User: What surface of allophanate hydrolase does this nanobody cover?

Target: MAHMFLNGQAMEGGPFHHHLQGAPLVQKTRTAPGYRFFSIRETCPGLLPDTSVDTVIEGEVYDVPMEVLRDELLPTEPAELEFGIIKLDDGSACFSMILRRGELERDLHKEITEFGGWRTYLKALGREA

Starting nanobody: QVQLVESGGGLVQAGGSLRLSCAASGITFSRVAMGWYRQAPGKERELVAGINSDGSYTYYADSVKGRFTISRDNAKNTVYLQMNSLKPEDTAVYYCAAFPSMGMPEDYWGQGTQVTVSS

Computed backbone of the complex, before any changes:
Amino acid sequence: MAHMFLNGQAMEGGPFHHHLQGAPLVQKTRTAPGYRFFSIRETCPGLLPDTSVDTVIEGEVYDVPMEVLRDELLPTEPAELEFGIIKLDDGSACFSMILRRGELERDLHKEITEFGGWRTYLKALGREA
Amino acid sequence: QVQLVESGGGLVQAGGSLRLSCAASGITFSRVAMGWYRQAPGKERELVAGINSDGSYTYYADSVKGRFTISRDNAKNTVYLQMNSLKPEDTAVYYCAAFPSMGMPEDYWGQGTQVTVSS
Repeated sequence: MAHMFLNGQAMEGGPFHHHLQGAPLVQKTRTAPGYRFFSIRETCPGLLPDTSVDTVIEGEVYDVPMEVLRDELLPTEPAELEFGIIKLDDGSACFSMILRRGELERDLHKEITEFGGWRTYLKALGREA
Repeated sequence: QVQLVESGGGLVQAGGSLRLSCAASGITFSRVAMGWYRQAPGKERELVAGINSDGSYTYYADSVKGRFTISRDNAKNTVYLQMNSLKPEDTAVYYCAAFPSMGMPEDYWGQGTQVTVSS
């Protein structure tokens, strides 16, 4: 089992939520300060640790079996993301997919940090999460 | 196939230092995030430190923050844990781990190296 922080398409109500195979929601929360947020080709978000900022990003923590992570979640993740570890606002560690830093140099991703979360971003675009 | 081999453990006095190494083979090391876990007798395994694939982001448990430093050398397929100002409560078996990725969907663990800190 792994606590996974989800911040995009697999969150509750999202189009990939079913890939969790019913894994229980642990909490709705946010990152610790120090995370930026990007739209990857307008298809999914990417979380980027950055100690130069104090912004937080909203998301959901699920208790995911490793076989669900392996067989359902990881295959849906884009190549721009890697499996990593983040800090939540309560100081605890949590797994999450994070944007590979080299992707910033490709200038293909819109920074959406100011929205503080994927749902808020989609609502600003006139879409639902 | 995938092998993670820890070294550098041992007996040390409180306040001392140790440097753990973990040599990896059978993986595309430069694309995989790495971590160090520890397990004291009768306790659950806890994540101590983590590092992303290119080393630009690190994580530390609060209990070791400021005392331990994780680093990696992708040219040598090796991840390190520098442990300074060691305390008796740091006594544990330390495990190197490779986190799941697209080409390696399961996590992998080393055999562990014992660290014993005497008072």

Advisor: It covers strands bearing the target's hydrophobic Phe83, Ile85, Ala93 and Phe95, alongside charged Glu82 and Lys87. Structures and outcomes here all come from computational prediction rather than laboratory measurement. Numbering is sequential along each chain, not by an antibody scheme.

User: What does glutamine in place of Ala33, in CDR1, do?

Advisor: It ranks lower than the starting design. Ala33 only grazes the target's Glu82 and Phe83, and the variant has no reliable placement. There may be too little room for glutamine.

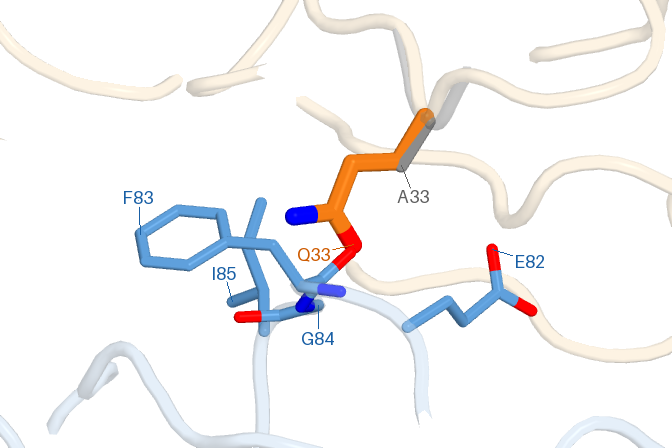
Glutamine (orange) in place of Ala33 (gray), overlaid on the earlier pose near target Glu82 and Phe83 (blue). The close-ups each come from a single predicted structure, whose polar contacts are dashed; the text follows the consensus of the predictions, so the two can differ.

User: And alanine in place of Ser53 in CDR2, with tyrosine in place of Met102 in CDR3?

Advisor: The pair ranks worse than the start. Ser53 hydrogen-bonds to target Glu82, while Met102 brushes target Leu74, Pro75 and Glu77. Losing the serine hydroxyl could matter, but the new pose is uncertain and neither edit is isolated.

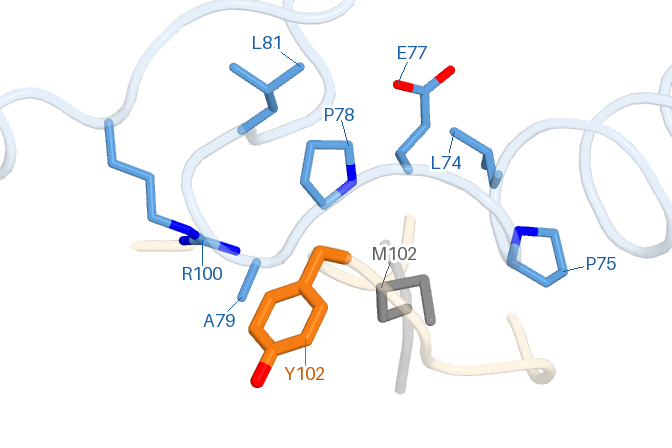
Tyrosine in place of Met102, near target Leu74, Pro75 and Glu77.

User: What about serine in place of Ala33, plus glycine in place of Pro105 in CDR3?

Advisor: This ranks lower, leaving the start as the running best. Ala33 makes little contact and Pro105 none that persists, so contacts don't explain why the variant cannot be placed confidently. Glycine might loosen the loop.

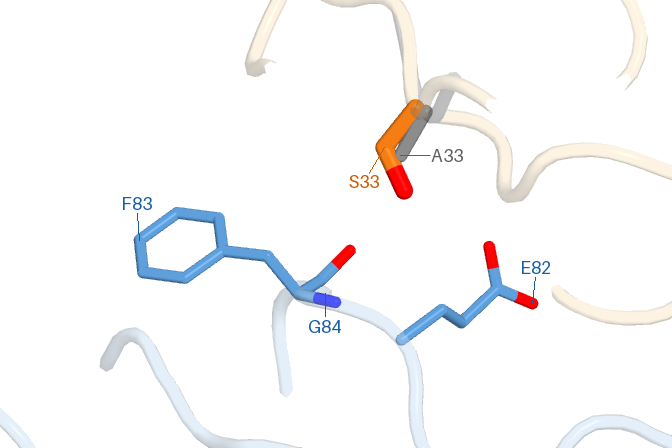
Serine in place of Ala33, overlaid on the earlier pose beside target Glu82, Phe83 and Gly84.

User: How do threonine in place of Pro100 and tyrosine in place of Ser101 fare?

Advisor: Together these CDR3 edits rank higher and give a new running best. Pro100 rests against target Phe83, whereas threonine only skims it and Leu74. Tyrosine, like serine, hardly meets target Leu74. These contacts don't explain the gain, though binder Met104 now packs against target Leu69.

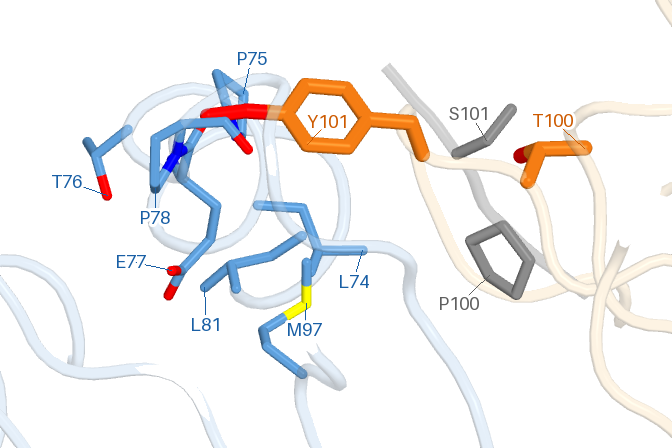
Threonine in place of Pro100 and tyrosine in place of Ser101, near target Leu74 and Pro75.

User: And asparagine in place of Ser56 in CDR2, with glycine in place of Tyr101?

Advisor: That ranks far worse than the running best. Ser56 lightly touches target Arg101, as binder Tyr101 does target Leu74, and the variant lacks a dependable pose. Perhaps the tyrosine supports CDR3's shape, but either edit could be responsible.

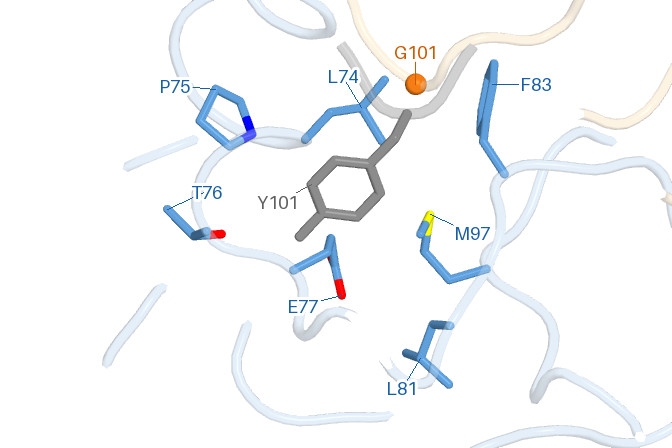
Glycine in place of Tyr101, overlaid on the earlier pose near target Leu74 and Pro75.

User: What follows from glycine in place of Tyr57 and methionine in place of Tyr59?

Advisor: The design ranks better, and both CDR2 edits carry forward. Glycine gives up a hydrogen bond to target Tyr35 and packing against Pro49, and just grazes Ile85. Methionine keeps target Ile85 and Ala93, exchanging Lys87 for Cys94 and Phe95.

The pose shifts: binder Asn52 now lies against target Gly84 and Ile85, hydrogen-bonding to the latter's backbone, while binder Leu47 leaves Ile85 and binder Ser53 loses its backbone bond to target Glu82. Shedding the bulky rings may let CDR2 fit the strands more closely.

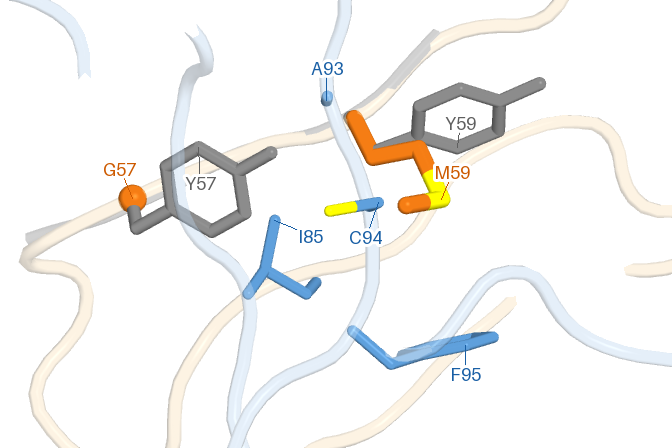
Glycine in place of Tyr57 and methionine in place of Tyr59 near target Ile85 and Phe95, with the old binder overlaid on the new pose.

User: What about proline in place of Thr100?

Advisor: It ranks higher and becomes the running best. Threonine has no lasting contact in this pose; proline packs against target Leu74 and Phe83, and framework Leu47 reaches target Phe95. A rigid, nonpolar ring seems to suit this patch, hinting that Tyr101 drove the earlier paired gain.

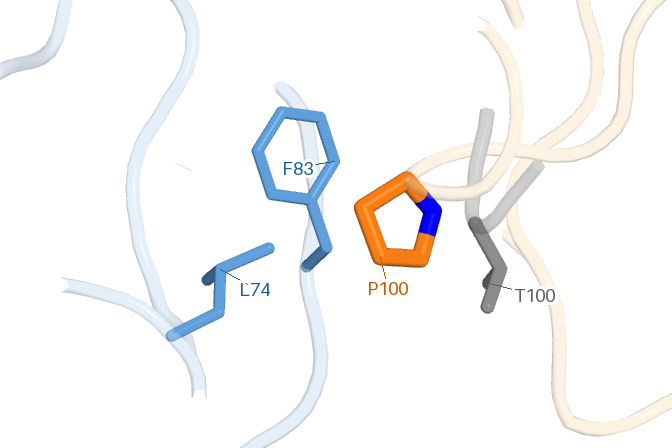
Proline in place of Thr100, beside target Leu74 and Phe83.

User: And arginine in place of Ser53?

Advisor: The variant ranks far lower. Serine hydrogen-bonds to target Glu82, whereas arginine yields no trustworthy pose. Despite its complementary charge, it is probably too long for the spot.

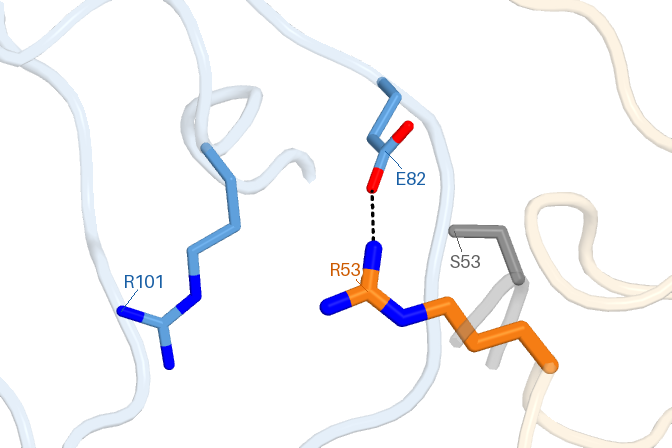
Arginine in place of Ser53, near target Glu82 and Arg101.

User: How about serine in place of Gly50 in CDR2, with glutamate in place of Met104 in CDR3?

Advisor: This trial ranks much worse. Position 50 goes from brushing target Ile85 to packing against Phe95. Met104 lies along target Arg70, but glutamate holds no stable contact, despite its opposite charge. Lost packing or crowding by serine could each contribute.

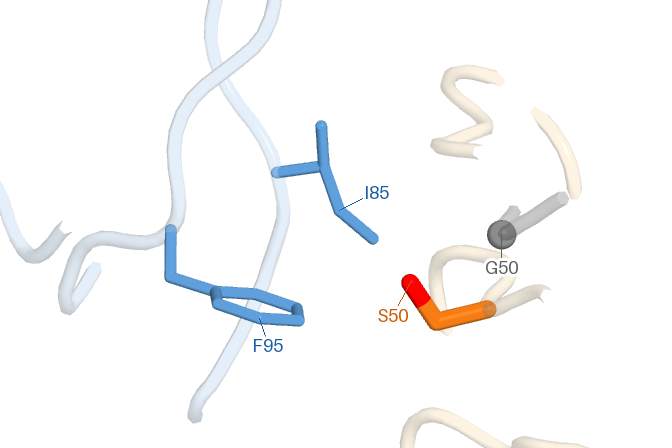
Serine in place of Gly50, beside target Ile85 and Phe95.

User: What do leucine in place of Gly57 and arginine in place of Met102 do?

Advisor: They rank better, and both are kept. Where glycine scarcely reaches target Ile85, leucine covers Ile85, Ile86 and Lys87. Arginine trades methionine's packing against target Met66 and Phe83 for a hydrogen bond to Glu77's backbone and contact with Ala79. Binder Phe99 picks up target Met66, while binder Pro100 loses target Leu74. Added burial and the new bond may both help.

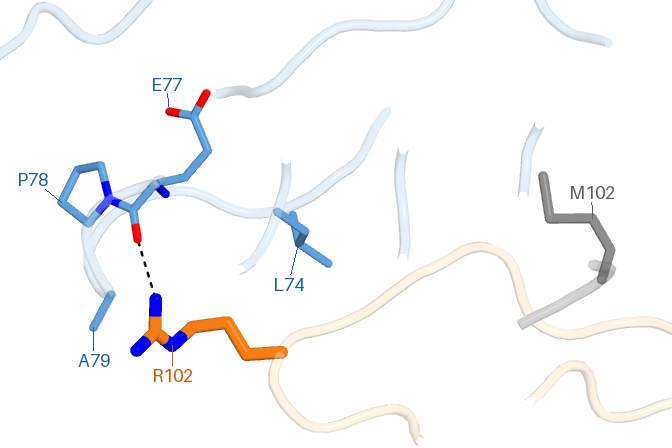
Arginine in place of Met102 near target Glu77 and Ala79, with the old binder overlaid on the new pose.

User: And glutamate in place of Ser56?

Advisor: It ranks about level and is not kept. Neither side chain engages the target steadily, although binder Arg102 loses its packing against target Ala79. This tolerance suggests that removing Tyr101 was the costly half of the earlier pair involving position 56.

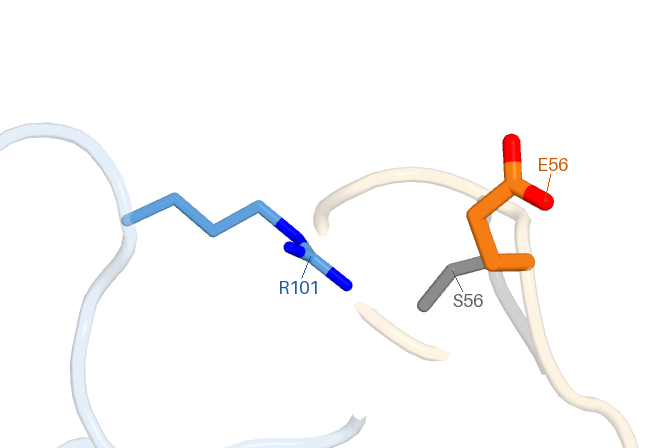
Glutamate in place of Ser56, near target Arg101.

User: How does asparagine in place of Arg102 fare?

Advisor: It ranks far below the running best. Asparagine merely skims target Leu74, Pro75 and Glu77, losing the backbone bond and the Ala79 packing, probably because it is too short. Binder Leu57 and Phe99 also lose target Lys87 and Met66, respectively.

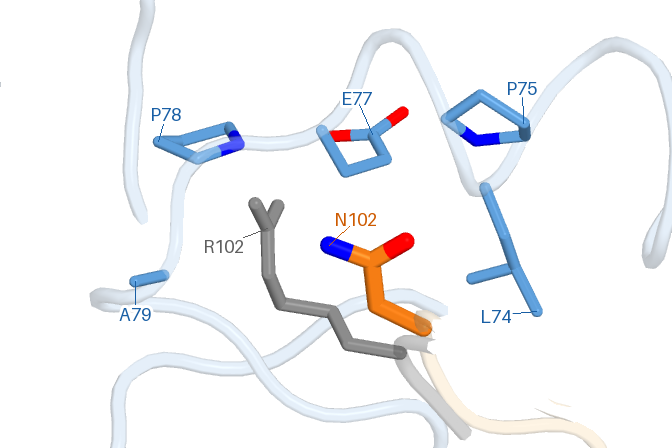
Asparagine in place of Arg102, near target Leu74, Glu77 and Ala79.

User: What about valine in place of Pro105?

Advisor: Valine ranks higher and joins the running best. Proline grazes target Arg70, and valine grazes Arg70 and Asp71. The benefit may be indirect, through loop shape, since binder Arg102 gains a hydrogen bond to target Pro78's backbone.

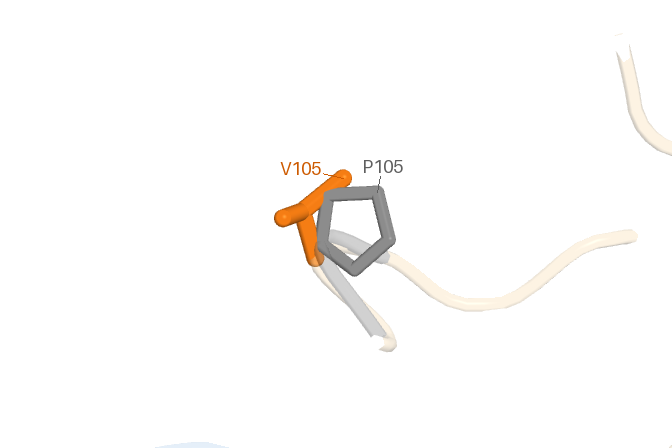
Valine in place of Pro105, with no target residue near enough to draw.

User: And glutamine in place of Asn52, in CDR2?

Advisor: That ranks far worse. Glutamine retains the contact with target Gly84 and the bond to Ile85's backbone, but packs against Ile98 instead of Ile85. Binder Leu57 and Met59 lose target Lys87 and Cys94, respectively, while binder Arg31 meets target Arg100. The extra methylene may push CDR2 out of its close fit.

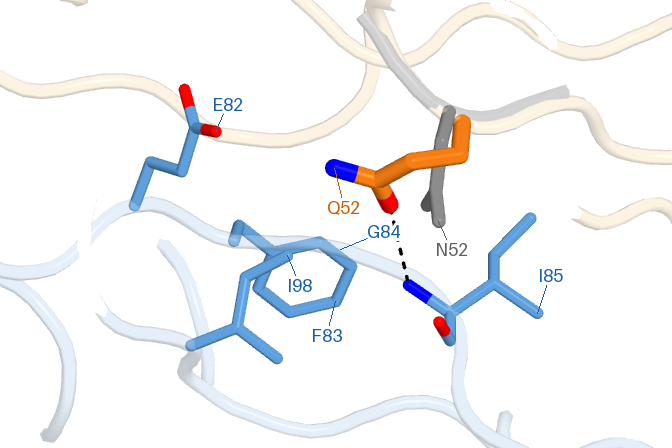
Glutamine in place of Asn52, near target Gly84, Ile85 and Ile98.

User: What does glycine in place of Arg102 do?

Advisor: The design ranks much lower. Glycine has no side chain to reach the backbone of target Glu77 and Pro78 or to cover Ala79, and no convincing pose emerges. Arginine appears to anchor CDR3.

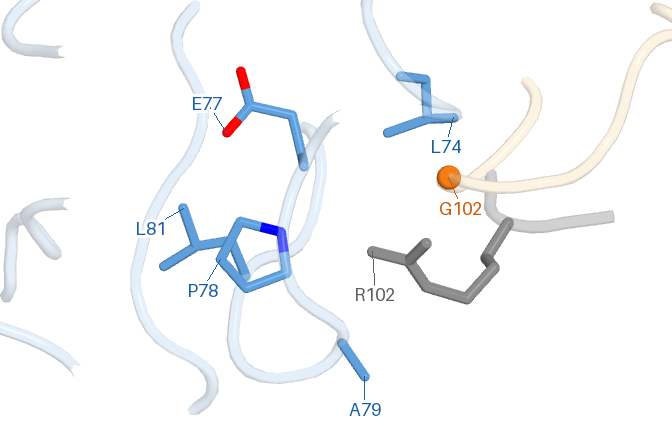
Glycine in place of Arg102, overlaid on the earlier pose near target Glu77, Pro78 and Ala79.

User: Which design is best overall?

Advisor: It is this one: QVQLVESGGGLVQAGGSLRLSCAASGITFSRVAMGWYRQAPGKERELVAGINSDGSLTMYADSVKGRFTISRDNAKNTVYLQMNSLKPEDTAVYYCAAFPYRGMVEDYWGQGTQVTVSS

It carries Leu57, Met59, Tyr101, Arg102 and Val105, and ranks far higher than the start, with a confidently predicted interface.

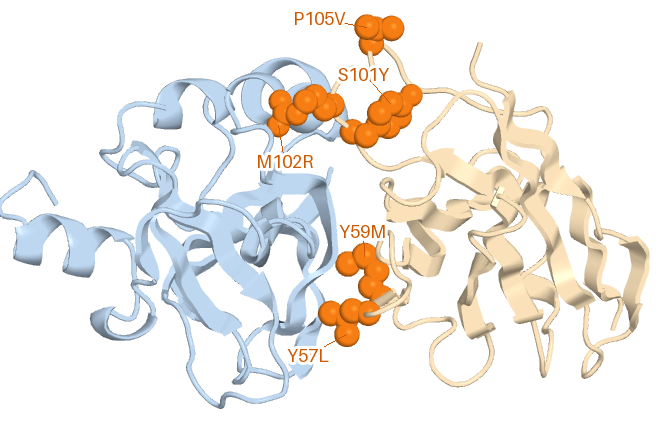
The final complex, with the target pale blue, the binder pale orange and side chains differing from the start as orange spheres.

User: What does this target want from a binder?

Advisor: The predictions favor hydrophobic cover: binder Leu47, Leu57 and Met59 around target Ile85 and Phe95, and binder Phe99 and Pro100 over target Met66 and Phe83. Binder Met104 packs against target Arg70, which also forms a salt bridge with binder Asp107.

They also favor hydrogen-bond donors of matching length on the binder: asparagine at 52 for target Ile85's backbone, serine at 53 for target Glu82, and arginine at 102 for the backbone of target Glu77 and Pro78. Binder Tyr101 and Val105 may help indirectly.

The predictions disfavor longer side chains at binder positions 33, 52 and 53, and short ones at 102. An opposite charge nearby is not enough to justify a charged residue; reach and fit appear to matter more.